Biochemist: A phenylalanine in a loop, beside a methionine, is the landmark of this site on a bacterial mRNA interferase. The binder is a helical miniprotein of 83 residues.

The target sequence is: MQKHSKSYPKRGEIFIADLDPGFGREMRKKRPILVISNNTLNKNSNTLIMVPFSSIVPEFMGPNIVDIENEGLDKRSAIIVDQIRSVDKGRLINKVGNLTSYKLFEVEDALKIVLGLESLV

The starting binder is: DEARVVRRTLRRYLREGRRLMRRLKRADPEEAERLSRRFKRVYREFREEYREHGERDEAAHPLMKEMRKLMVAFIREVERIER

Modelled complex:
Amino acid sequence: MQKHSKSYPKRGEIFIADLDPGFGREMRKKRPILVISNNTLNKNSNTLIMVPFSSIVPEFMGPNIVDIENEGLDKRSAIIVDQIRSVDKGRLINKVGNLTSYKLFEVEDALKIVLGLESLV
Amino acid sequence: DEARVVRRTLRRYLREGRRLMRRLKRADPEEAERLSRRFKRVYREFREEYREHGERDEAAHPLMKEMRKLMVAFIREVERIER
């Protein structure tokens, strides 16, 4: 079992990650991602669960979109919660910031809704 | 105060969205298209108000959650009608 480093990606942290190669409509390239897995998993697993940022903010923001501004990024961005993905920690390049707690709550709500874990009534 | 005014505005948009949803449940495809365009406008206005004035107010967070849920429900109902 592992004797691990004290430094590990934490829930709510934003990293640049290399998402290549991808398949089909999966988001690719080097881009910011938000770590959303719990810290027990983040510390003890080779993988973590993330949602990616897009710098292209659609004019119409569907329920899968969380609008982001100034969260350690230069420009207005969006988190695309339905692009949730498990990735190897080796894809992470460098930390660029932390999401505020109120935006992390919004991401959580969006995830529950798009994953069908929330009653719609 | 200003936060209270913002929350009142957000609640007004949410009420309008719910009214449109109730009409949608009884709509034919042509009316559903018109209601969908109106709903998208209400939803967009809600999100802009929330982004600009509401998101740092914890009391407004449940309103954004409810509007997001309503948008998903509205899409599902439009799909049912246009099937």

Structural biologist: Every structure and every effect on binding here is computed, not measured. Each mutant is compared with the parent, meaning the best design so far.

Biochemist: What does V6T+E55S+E82K do?

Structural biologist: The binder's loop residue Glu55 rests against target Tyr102 and forms a salt bridge with Lys103, though near the like-charged Glu106. Binder Val6 and Glu82 make no lasting contact. The mutant ranks about level, so the parent stays. Ser55 hydrogen-bonds to Lys103, and binder Tyr50 to Glu106, which may offset the lost bridge.

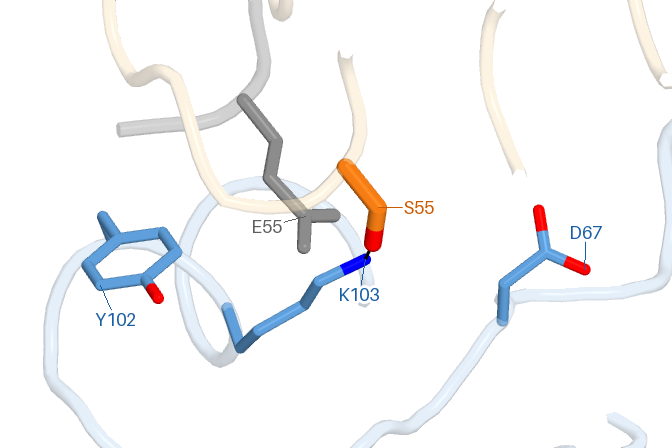
E55S, with the old side chain gray, the new one orange, and target Asp67, Tyr102 and Lys103 blue. Here and below, any dashes link polar atoms that lie close in one sampled model; a bond that most other predictions lack is treated as absent in the text.

Biochemist: And K65V+R76Y, in the third helix?

Structural biologist: Binder Lys65 pairs with target Asp109 and Glu118, while binder Arg76 only grazes target Leu120. Predicted affinity decreases. Val65 still touches Asp109 and Tyr76 lies against Leu120, but that packing apparently fails to repay two lost salt bridges here.

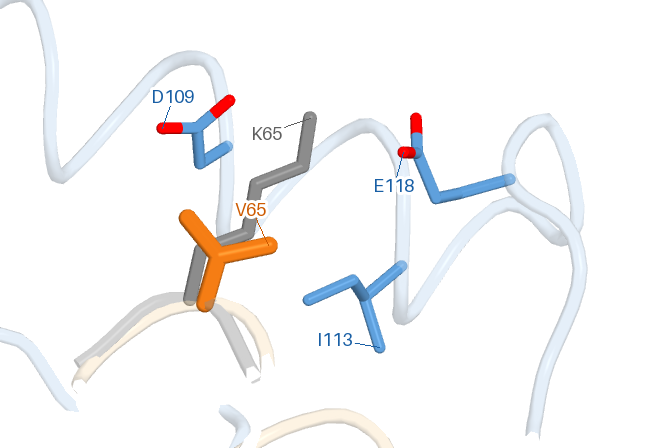
K65V beside target Asp109, Ile113 and Glu118.

Biochemist: What about R51D+R68I?

Structural biologist: Binder Arg51, in the second helix, bridges to target Asp67 and Glu69. Binder Arg68, in the third, hydrogen-bonds to the target backbone at Pro63 and Ile65, pairs with Glu106, and lies along Ala110 and Ile113. This is a far poorer predicted binder, with no reliable placement on the target. Isoleucine cannot make those polar bonds, and aspartate would face two acids, so either could be responsible.

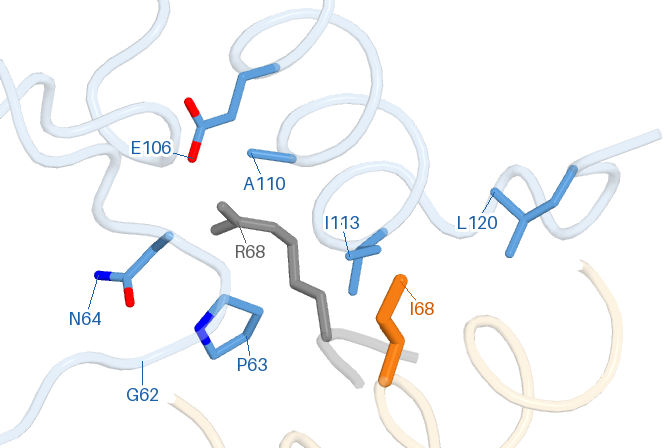
R68I among target Pro63, Glu106, Ala110 and Ile113.

Biochemist: How does R68K+M71F fare?

Structural biologist: Along with Arg68, it replaces binder Met71, which touches target Phe60, the landmark, and Pro63. It ranks far lower, and its docking is uncertain. Lysine keeps the charge but lacks arginine's branched array of hydrogen-bond donors, and a rigid ring at 71 may crowd the target loop.

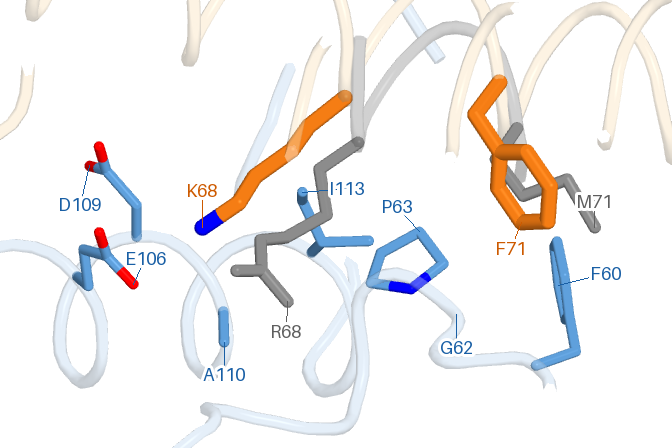
R68K+M71F with target Phe60, Pro63, Glu106 and Ile113.

Biochemist: And E55P+R68H+A73I?

Structural biologist: Glu55 and Arg68 change together with binder Ala73, which sits against target Leu120. Predicted affinity decreases sharply, leaving no trustworthy complex. Histidine is probably too short to span Arg68's partners. All three replacements of that arginine fare badly, though none comes alone.

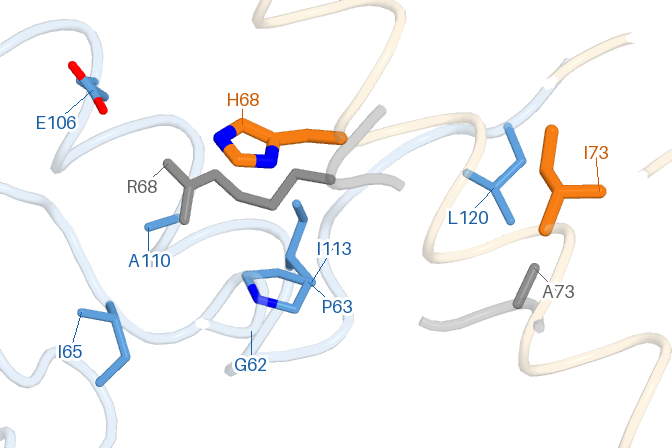
R68H+A73I with target Pro63, Ile65, Glu106 and Leu120.

Biochemist: What happens with R56G+V72A?

Structural biologist: Binder Arg56, in the loop, leans on target Tyr102, and binder Val72 nestles among target Pro63, Ile113 and Leu120. The mutant ranks much lower, without a dependable pose. Alanine likely underfills that hydrophobic patch, and glycine may loosen the loop.

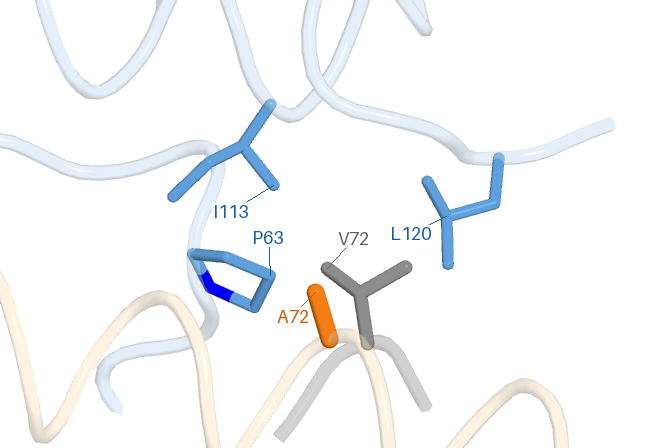
V72A against target Pro63, Ile113 and Leu120.

Biochemist: And E55R+H61Y?

Structural biologist: Binder Glu55 and His61 both touch target Tyr102, and Glu55 also pairs with Lys103. The result is a much poorer predicted binder whose contacts cannot be assigned. Arginine may repel Lys103, and tyrosine may be too large for the space at 61.

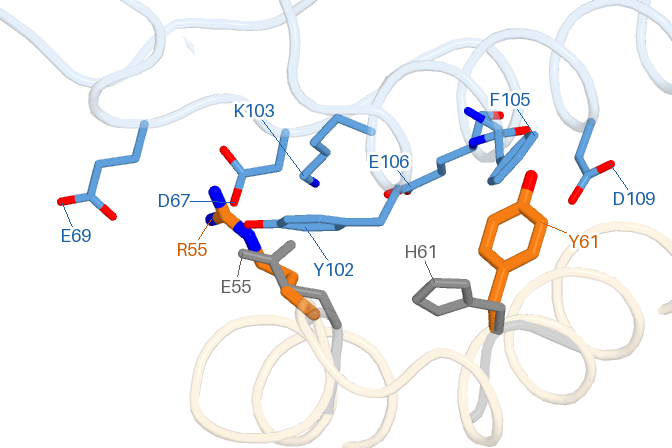
E55R+H61Y overlaid on the parent's pose, near target Tyr102, Lys103 and Glu106.

Biochemist: What of R47T+E48K+E55D?

Structural biologist: Binder Arg47, in the second helix, hydrogen-bonds to the target backbone at Met61, Gly62 and Ile65. Its neighbour Glu48 has no regular partner, and Glu55 has target Lys103. This ranks far lower, with no clear docking. Threonine probably cannot reach that backbone, although the other replacements may contribute.

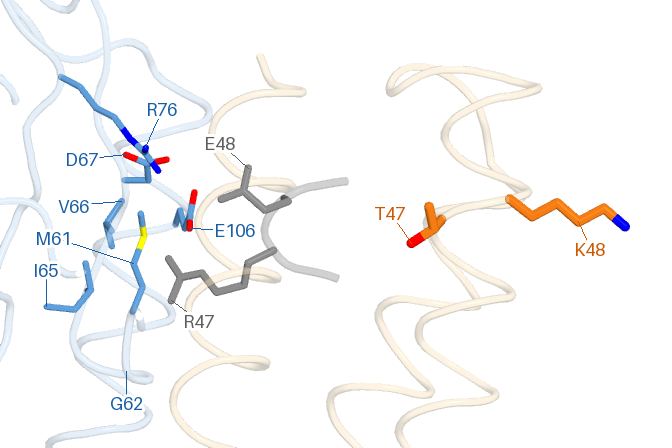
R47T+E48K overlaid on the parent's pose, near target Met61, Gly62, Ile65 and Arg76.

Biochemist: And E48D+R76D?

Structural biologist: Binder Glu48 makes no lasting contact, and binder Arg76 just brushes target Leu120. Predicted affinity decreases greatly, and no reliable complex emerges. The contacts don't explain this. Added negative charge may be unwelcome at a site rich in acids.

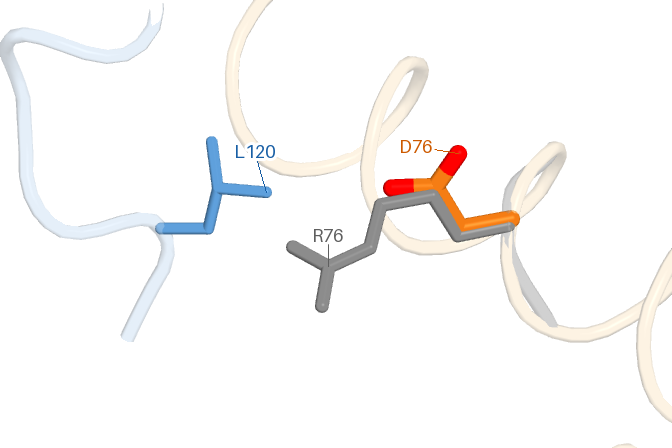
R76D overlaid on the parent's pose, beside target Leu120.

Biochemist: How about Y43W+R47F+E55D?

Structural biologist: Binder Tyr43 rests on target Phe60, Arg47 holds the nearby backbone, and Glu55 pairs with target Lys103. The mutant ranks lower. Trp43 touches Phe60 and hydrogen-bonds to the backbone of target Met61, Phe47 lies against Met61, and Asp55 keeps the salt bridge. Losing Arg47's hydrogen bonds is the likeliest cost.

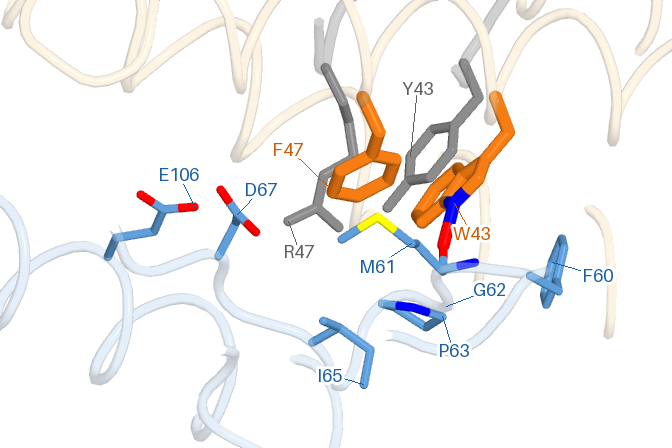
Y43W+R47F with target Phe60, Met61, Gly62 and Ile65.

Biochemist: And Y43M+R76Q?

Structural biologist: These replace the binder's tyrosine on target Phe60 and its arginine skimming target Leu120. Predicted affinity increases, and this becomes the parent. Met43 still meets Phe60, and Gln76 hardly reaches Leu120. Binder Met71 shifts from Phe60 to target Gly62, and binder Ile75 gains target Pro63. A flexible methionine may let the helices settle around the loop, but neither replacement is isolated.

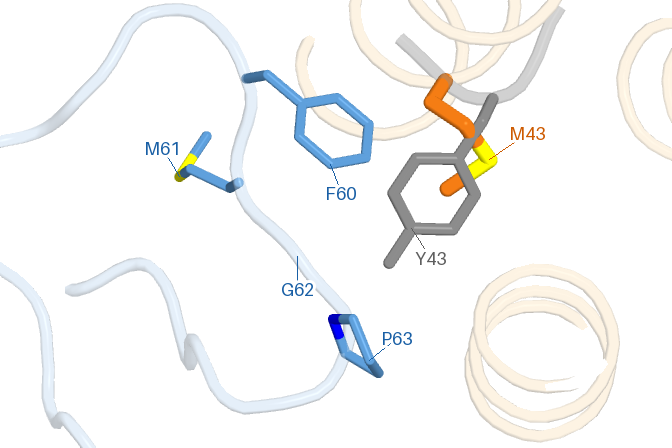
Y43M beside target Phe60, Met61, Gly62 and Pro63.

Biochemist: What does R38E+R51F do to that parent?

Structural biologist: Binder Arg38 has no consistent contact. Arg51 pairs with target Asp67 and Glu69, but also lies against the target's own Arg76. The mutant is a far poorer predicted binder, with no settled placement. The lost bridges or the drop in positive charge could be responsible, and this pair cannot separate them.

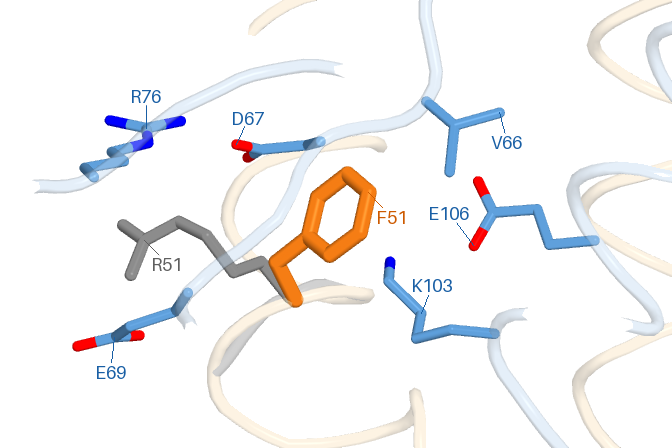
R51F overlaid on the parent's pose, near target Asp67, Glu69 and Arg76.

Biochemist: And K40Q+E55R+Q76R?

Structural biologist: Binder Lys40 lies on target Phe60, Glu55 meets target Tyr102 and Lys103, and Gln76 skims target Leu120. It ranks much lower, and the pose is unreliable. As with the earlier E55R, repulsion from Lys103 is plausible but unproven.

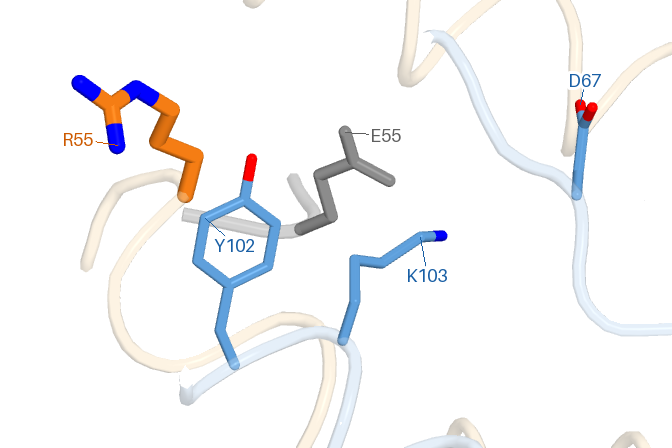
E55R overlaid on the parent's pose, near target Asp67, Tyr102 and Lys103.

Biochemist: What about R44N+R51F+K65V?

Structural biologist: Binder Arg44 scarcely reaches target Glu59, Arg51 bridges to target Asp67 and Glu69, and Lys65 to target Asp109 and Glu118. This is a better predicted binder, and all three replacements pass into the new parent. Asn44 hydrogen-bonds to the target backbone at Glu59 and Met61. Phe51 lies across target Asp67, Ile68 and Arg76, and Val65 touches Asp109. Binder Arg47 trades its bonds to Met61 and Gly62 for the backbone of target Pro58 and a salt bridge with Asp67.

The new backbone bonds, and a ring replacing a like charge beside target Arg76, may outweigh the lost bridges. R51F and K65V each appear in a lower-ranking mutant too, so a group's result is no verdict on each member.

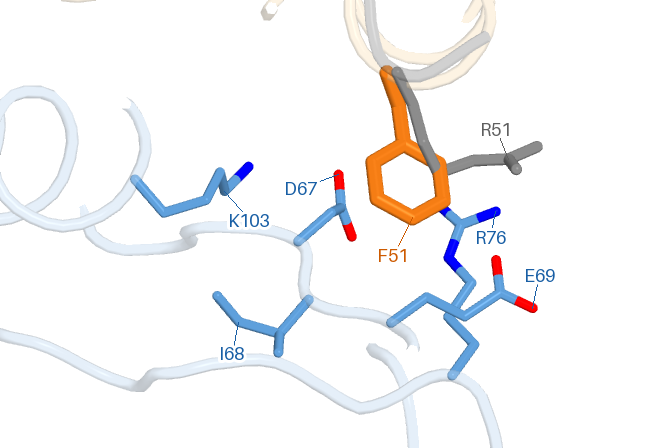
R51F among target Asp67, Ile68, Glu69 and Arg76.

Biochemist: And E49Y+F51R?

Structural biologist: Binder Glu49 has no regular partner, while Phe51 covers target Asp67, Ile68 and Arg76. Predicted affinity decreases. Tyr49 finds no partner either, Arg51 regains both salt bridges, and binder Arg47 returns to its earlier backbone bonds. This suggests that phenylalanine suits position 51 better in this parent, perhaps because it avoids repelling target Arg76.

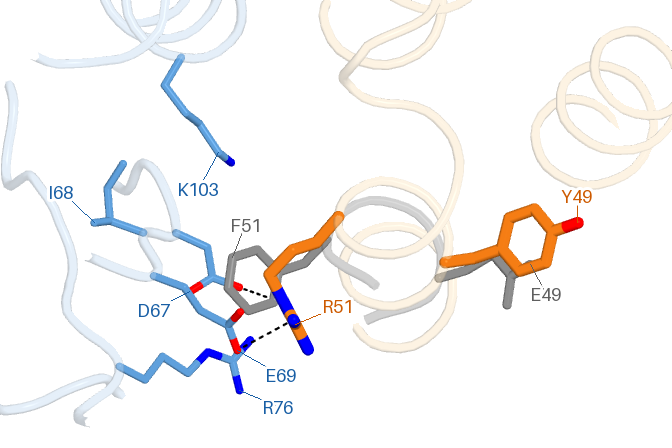
E49Y+F51R with target Asp67, Ile68, Glu69 and Arg76.

Biochemist: How does R19E+M21L+N44D fare?

Structural biologist: Binder Arg19 and Met21, in the first helix, make no lasting target contact, while Asn44 bonds to the backbone of target Glu59 and Met61. The mutant ranks far lower, with no credible docking. Aspartate lacks asparagine's hydrogen-bond donor and would put a negative charge near Glu59, though the first-helix changes may matter too.

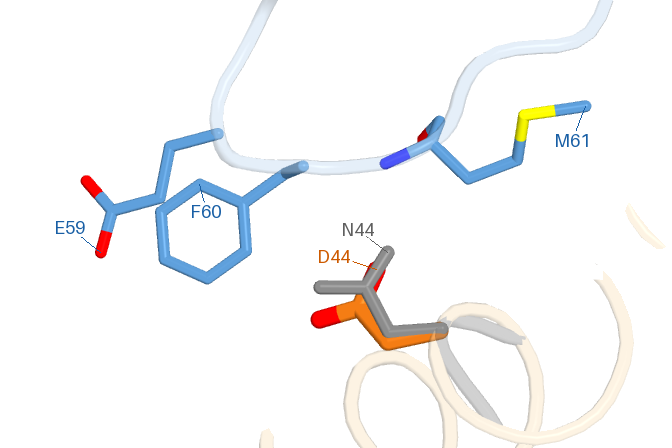
N44D overlaid on the parent's pose, near target Glu59, Phe60 and Met61.

Biochemist: Which design comes out best overall?

Structural biologist: The one carrying Y43M+R44N+R51F+K65V+R76Q. It ranks far higher than the start, and its interface is predicted with confidence.

Its sequence is: DEARVVRRTLRRYLREGRRLMRRLKRADPEEAERLSRRFKRVMNEFREEYFEHGERDEAAHPLMVEMRKLMVAFIQEVERIER

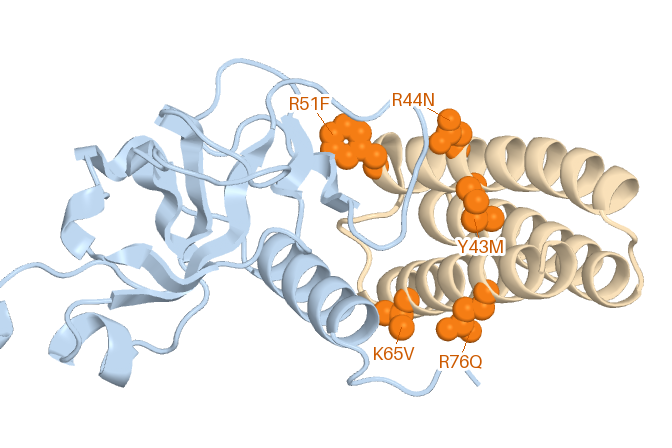
The whole final complex, with the target pale blue, the binder pale orange, and side chains that differ from the start as orange spheres.

Biochemist: So what does this target want from a binder?

Structural biologist: The predictions favor hydrogen-bond donors facing the target backbone from Pro58 to Ile65, supplied by binder Asn44, Arg47 and Arg68, with the arginines also pairing with target Asp67 and Glu106. Around them they favor nonpolar packing: the stem of binder Lys40 on target Phe60, binder Met71 and Val72 over target Met61, Pro63 and Leu120, and an aromatic ring at 51 against target Ile68 and Arg76. At the edges, binder Glu48, Glu55 and Lys69 pair with target Arg76, Lys103 and Glu118 respectively, though serine seems tolerated at 55 and valine can serve at 65.

They disfavor replacing binder Arg47 or Arg68, shrinking Val72, placing arginine at 55 or aspartate at 44, and turning binder arginines into acids, even away from the interface. Each warning is an inference from mutants carrying several replacements at once.